# Side-chain replacements in a minibinder against a STAS domain protein

The target is a STAS domain-containing protein from Christiangramia.

Target sequence: MSLNIYENEGVFELHGKVSSYNAEQVKKYFEIMLKMKSRVIINLTLLDNMDVSGVYAFYELLLHATAEGKYLTFKGANNPSLQVAFLNSGCNLFEFNYFQLSA

Starting binder sequence: KKPDFTVNFGNLGLSKSELLERLDEAEEEIEDVLKEIKKTKKKSKKDKKYYKQFKKFYKEIKDVAKNGTKKERQKFLIKVYFEIDEFENQ

This is the structural model for those sequences.
């Protein structure tokens, strides 16, 4: 199954999978959303699966947002389907939320 | 290889004034694309296609800003930015 994104007021709820097949296009999609809004929330609570390519794409997206002076945050820290991807990539996307929220 | 995902938009939470500001910014980016294509001494078939597309965007954007609904302005902006990204990654 592919990916479905449900958007309301800058909160993007992802369902399905983020993998090497769609990760680059997902990153490009959110880069465009960041041109339209200065604050974007990516909600991963209901995401069924993500691999290393997905984690790297979101990390690159976060670097892009920071370089552009935009705010990108992730929700769904307790989604167990993400933990293997974070371990395999060596990158936990939710650690960056912590530093952004303290501002 | 074409990624397969769907987006179901509600709204982006942008006010009319924010959408108009984004349309002004998009207009400037359209102008930059058109200038870049004009500077290209050897224009490919894709360059000519992009030039026609962005000339069309440039003509339409004023009407979209003046007469568009929130959804129409939002949809136009998204379309323009996707086409800019395609152009820049060719």

Nothing here comes from binding measurements: structures and outcomes alike are computed predictions.

## Candidate 1

Q: Would the binder with Asn8→Arg bind better or worse than its parent, the best design so far?

A: Neither; it is predicted to bind about as well, so the starting design remains the parent. Either residue forms backbone hydrogen bonds with target Ile5 and Glu7 and rests against target Tyr6. This strand pairing uses main-chain atoms, which probably explains the tolerance.

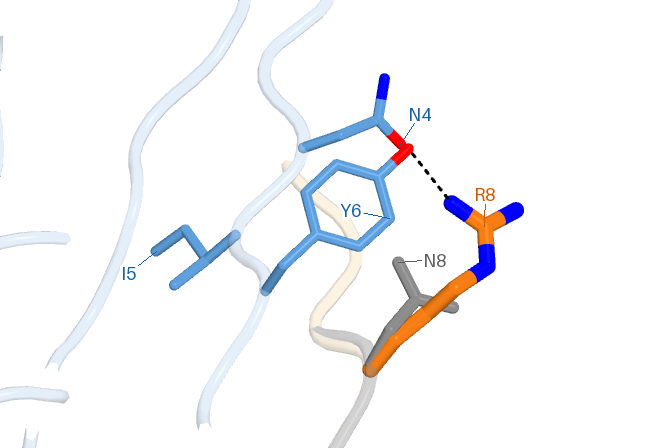
Asn8→Arg beside target Asn4, Ile5 and Tyr6, with the old side chain gray, the new one orange and target residues blue. Dashes in these pictures mark polar contacts in a single prediction; only those that persist from model to model count as bonds in the text.

## Candidate 2

Q: Does Phe5→Ile + Leu12→Gln strengthen the binder's hold on the target?

A: No, predicted binding gets far weaker, and no reliable binding arrangement emerges. In the parent, Phe5 nestles among target Leu3, Ile5, Gln25, Val26 and Tyr29, while Leu12 lies against target Glu7, Met36 and Lys37. Two hydrophobic contacts change together, so this pair cannot show which matters more.

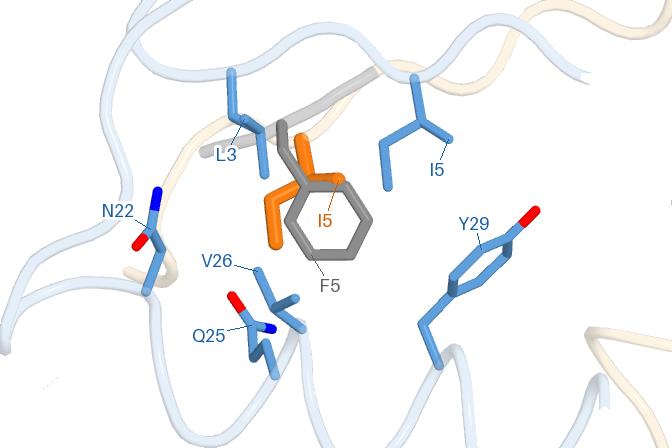
Phe5→Ile among target Leu3, Ile5, Gln25, Val26 and Tyr29.

## Candidate 3

Q: What happens to binding with Leu12→Arg?

A: It is predicted to fall steeply, leaving the binder's placement uncertain. Arginine brings a positive charge where leucine meets target Met36 and Lys37, and probably suits neither the nonpolar methionine nor the like-charged lysine.

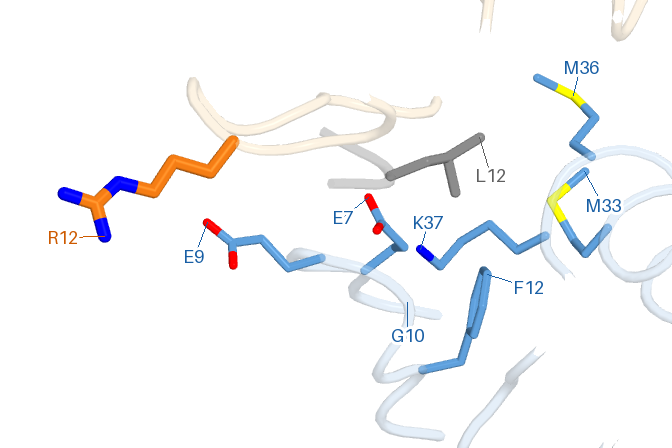
Leu12→Arg overlaid on the parent's pose, near target Glu7, Met33, Met36 and Lys37.

## Candidate 4

Q: Would the Arg73→Ile variant bind better or worse than the parent?

A: Neither; modelled binding is about the same. Position 73, in the binder's third helix, makes no consistent target contact with either side chain. The parent stays.

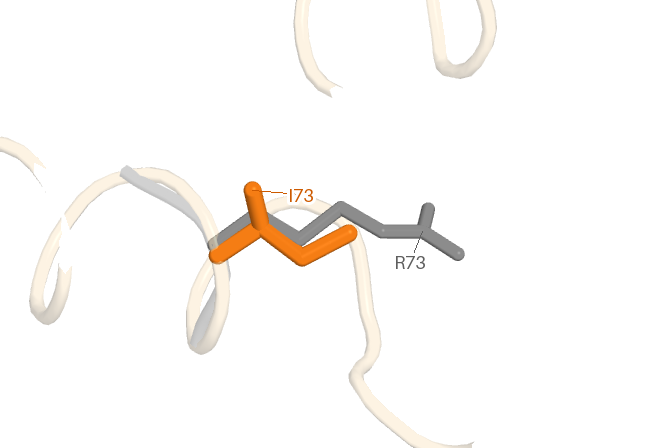
Arg73→Ile, with no target residue near enough to draw.

## Candidate 5

Q: Does Gly10→Ala tighten the binder's grip?

A: No, predicted binding stays roughly where it was. Alanine keeps this loop's backbone hydrogen bonds to target Glu7 and adds contact with target Asn8. Its methyl group seems to fit without contributing much, and glycine is retained.

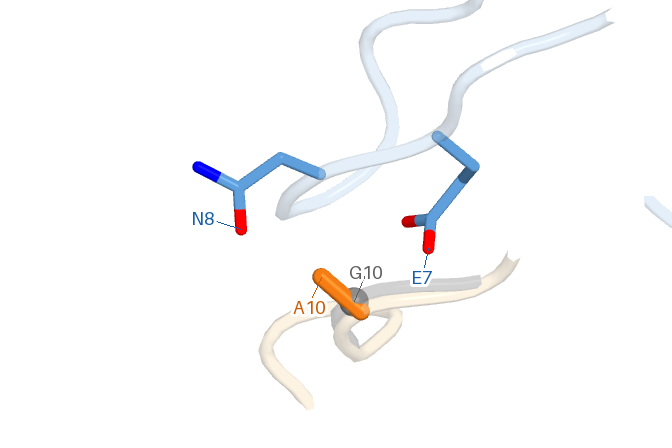
Gly10→Ala beside target Glu7 and Asn8.

## Candidate 6

Q: What happens to binding with Leu12→Phe?

A: It is expected to stay put, and the parent is unchanged. Phenylalanine preserves leucine's contacts and also reaches target Met33, while a hydrogen bond from binder Asn11 shifts from target Glu7 to Asn8. Set beside the arginine result, this suggests that hydrophobic character matters more here than exact shape.

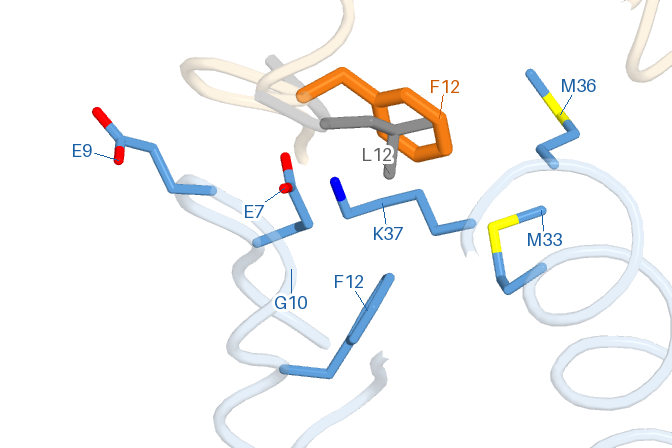
Leu12→Phe near target Glu7, Met33, Met36 and Lys37.

## Candidate 7

Q: Would the Asp4→Pro variant bind better or worse than the parent?

A: Neither; the prediction is much the same, and proline is not kept. Binder Asp4 only grazes target Ser2, Leu3 and Asn22, whereas proline settles against target Tyr21, Asn22 and Gln25. The added packing brings no evident benefit.

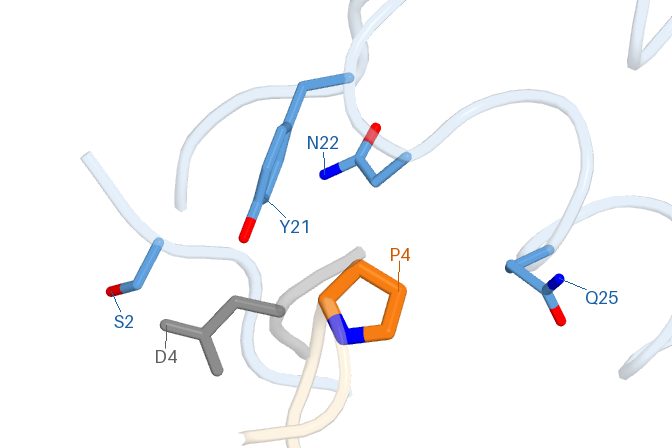
Asp4→Pro beside target Ser2, Tyr21, Asn22 and Gln25.

## Candidate 8

Q: Does Pro3→Val + Arg22→Ser strengthen the binder's hold?

A: No, computed binding gets weaker, and the complex becomes uncertain. In the parent, Pro3 just brushes target Gln25, while Arg22 reaches from the first helix to hydrogen-bond with the backbone of target Met36. Serine is probably too short to do that, although losing proline's rigidity could also matter.

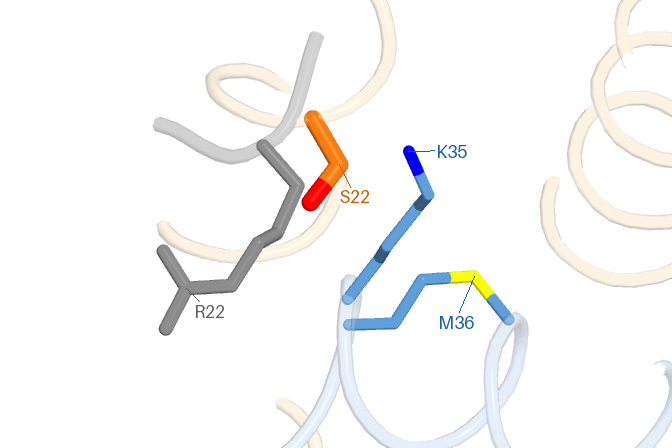
Arg22→Ser near target Lys35 and Met36.

## Candidate 9

Q: What happens to binding with Leu14→Lys + Glu29→Arg?

A: It is predicted to drop sharply, with no dependable fit to the target. The parent's Leu14 touches target Met36 and Lys37, and its Glu29 sits at the edge of contact with target Lys35. Both replacements add positive charge near target lysines, so repulsion from either is plausible.

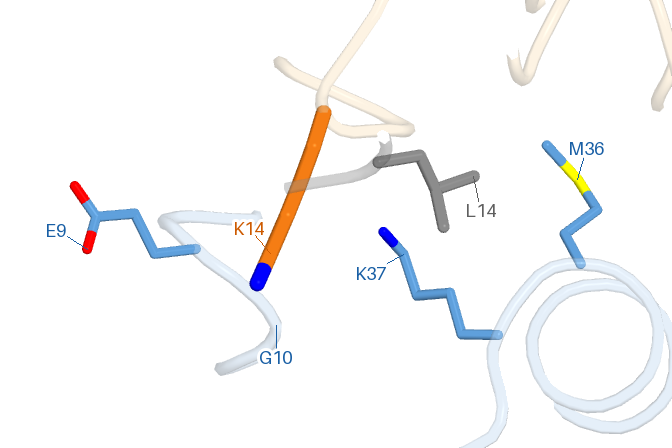
Leu14→Lys near target Glu9, Gly10, Met36 and Lys37.

## Candidate 10

Q: Would the Asp4→Asn + Asn8→Lys variant bind better or worse than the parent?

A: Better, by prediction, and it becomes the new parent. Unlike the loosely engaged aspartate, binder Asn4 hydrogen-bonds to the backbone of target Tyr21, plausibly because its amide can act as a donor. Binder Lys8 keeps the existing strand contacts, and binder Tyr81 gains contact with target Met36. Neither replacement is tested alone, so the credit cannot be divided.

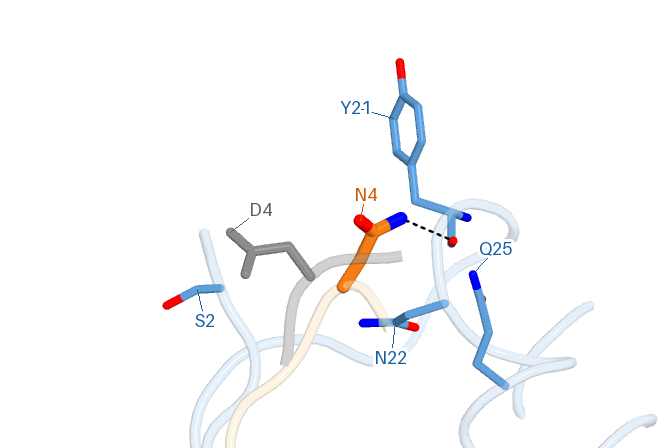
Asp4→Asn beside target Ser2, Tyr21, Asn22 and Gln25.

## Candidate 11

Q: Does Phe5→Ile by itself strengthen binding?

A: No, modelled binding stays about level, and Phe5 remains. Isoleucine keeps target Leu3 and Gln25 and gains Asn22, but loses Ile5, Val26 and Tyr29. New contacts elsewhere may compensate, including a backbone hydrogen bond between binder Asn4 and target Leu3. Although the parent differs, this points to Leu12→Gln as the likelier problem in candidate 2.

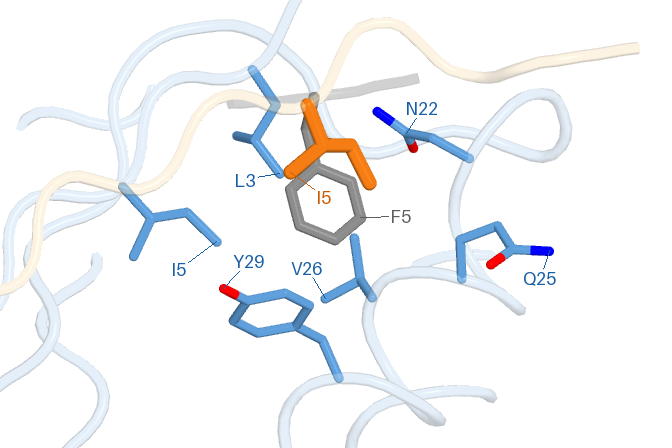
Phe5→Ile among target Leu3, Ile5, Asn22, Gln25, Val26 and Tyr29.

## Candidate 12

Q: What happens to binding with Leu12→Arg + Arg22→Lys?

A: Predicted binding falls a long way, and the binder cannot be placed with confidence. Both original residues lean on target Met36. Leu12→Arg alone is very damaging in candidate 3 and could explain this result, leaving the effect of Lys22 unknown.

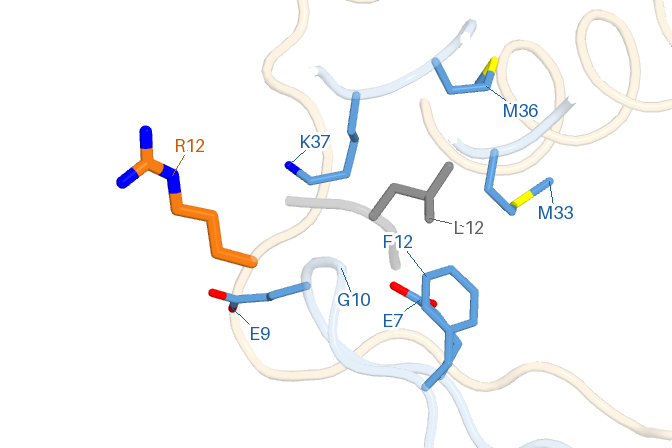
Leu12→Arg superimposed on the parent's pose, with target Glu7, Met33, Met36 and Lys37.

## Candidate 13

Q: Would the Lys8→Arg + Leu77→Gln variant bind better or worse than the parent?

A: Far worse in the prediction, which yields no well-defined complex. The parent's Lys8 pairs with the target strand, and its Leu77 rests on target Met36. Since candidate 1 tolerates arginine at binder position 8, suspicion falls on putting polar glutamine against the methionine.

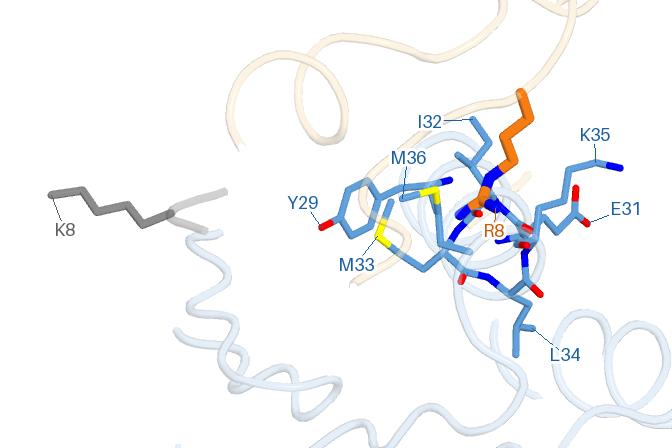
Lys8→Arg with the variant overlaid on the parent's pose, showing target Tyr29, Ile32, Met33 and Met36.

## Candidate 14

Q: Does Asn11→Tyr strengthen the binder's hold?

A: No, predicted binding gets weaker. Tyrosine retains the backbone hydrogen bonds to target Glu7 and Glu9 and even adds packing against Glu9. The contacts do not explain the loss.

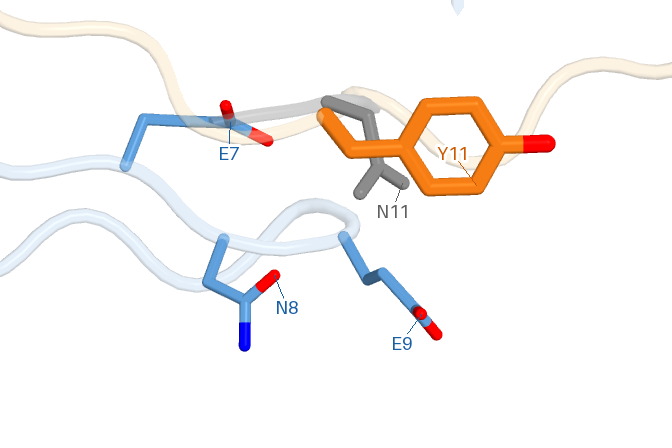
Asn11→Tyr beside target Glu7, Asn8 and Glu9.

## Candidate 15

Q: What happens to binding with Tyr81→Phe?

A: It is predicted to go up, and Phe81 is carried forward. Both rings lie against Ile32, Lys35 and Met36 on the target helix. The partners are unchanged, but removing the hydroxyl may make the ring easier to bury against this largely nonpolar surface.

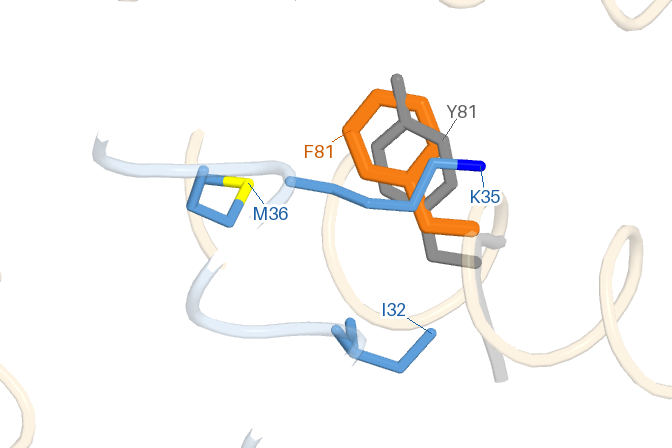
Tyr81→Phe beside target Ile32, Lys35 and Met36.

## Candidate 16

Q: Would the Ile78→Val variant bind better or worse than the parent?

A: Neither; computed binding is about equal, and Ile78 stays. Valine is one carbon smaller but still reaches target Met33 and Met36, so either branched hydrophobic side chain appears adequate.

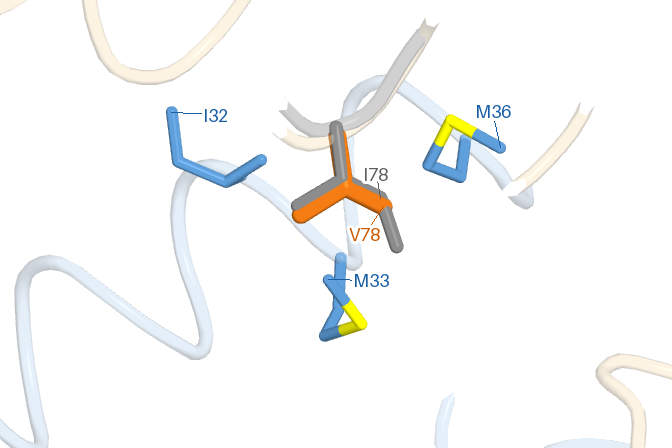
Ile78→Val near target Ile32, Met33 and Met36.

## Candidate 17

Q: Does Lys8→Phe + Gly10→Ser tighten the binder's grip?

A: No, predicted binding is much weaker, with no trustworthy docking arrangement. In this parent, Lys8 pairs with target Ile5 and Glu7 and touches Tyr6, while Gly10 skims target Glu7. Both positions accept other replacements. The bulky ring, the serine or their combination may disturb the strand and its adjoining loop.

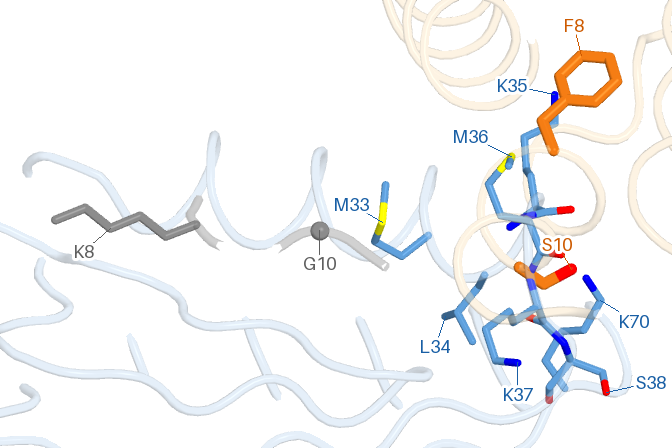
Lys8→Phe + Gly10→Ser with the variant overlaid on the parent's pose, showing target Met33 through Ser38 and Lys70.

## Candidate 18

Q: What happens to binding with Leu77→Ile?

A: It is expected to rise, and this variant becomes the parent. Both isomers touch target Met36, so the contacts alone do not explain the gain. Isoleucine stays hydrophobic, unlike the glutamine of candidate 13, and its different branching may fit the methionine more snugly.

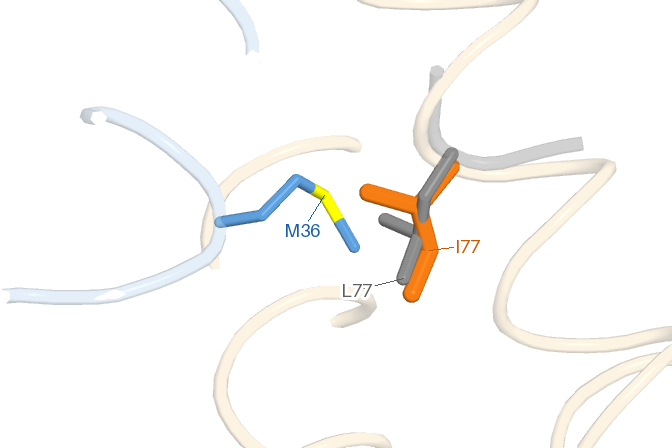
Leu77→Ile beside target Met36.

## Candidate 19

Q: Would the Arg22→Trp variant bind better or worse than the parent?

A: Far worse, according to the prediction, so Arg22 stays. Tryptophan keeps arginine's contact with target Met36 and adds Lys35, but across the interface binder Asn4 loses its hydrogen bonds to target Tyr21 and Gln25. The large ring may shift how the whole binder sits.

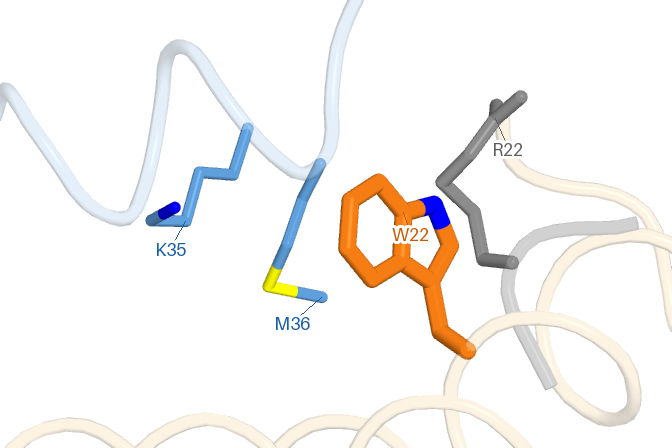
Arg22→Trp near target Lys35 and Met36.

## What this target wants from a binder

The best design carries Asp4→Asn + Asn8→Lys + Leu77→Ile + Tyr81→Phe and is predicted to bind far better than the starting design.

Final binder sequence: KKPNFTVKFGNLGLSKSELLERLDEAEEEIEDVLKEIKKTKKKSKKDKKYYKQFKKFYKEIKDVAKNGTKKERQKFIIKVFFEIDEFENQ

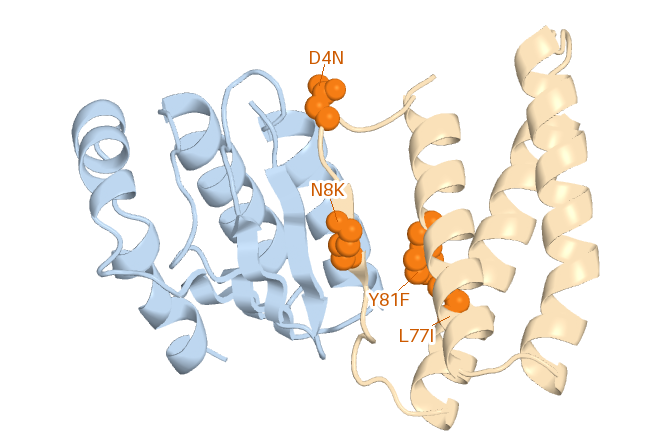
The final complex, with the target pale blue, the binder pale orange and the replaced side chains as orange spheres.

The predictions favor a binder whose residues 6 to 11 pair through their backbone with target residues Leu3 to Glu9. Alongside, binder Phe5, Val7 and Phe9 supply hydrophobic contacts around target Tyr29, and position 5 also accepts isoleucine. Binder Asn4, favored together with Lys8, adds hydrogen bonds to target Tyr21 and Gln25.

They also favor hydrophobic cover for target Ile32, Met33 and Met36. On the binder, that means leucine or phenylalanine at 12, isoleucine at 77, isoleucine or valine at 78, and phenylalanine at 81, next to the unchanged Phe82. Binder Arg22 rests on Met36 too, while the acidic Glu29 and Asp85 form salt bridges with target Lys35 and Lys28, respectively.

The clearest things to avoid in the binder are arginine at 12, tryptophan at 22 and, less severely, tyrosine at 11. Paired replacements also argue, with less certainty, against glutamine at 12 or 77, serine at 22, positive charge at 14 and 29, and Phe8 combined with Ser10.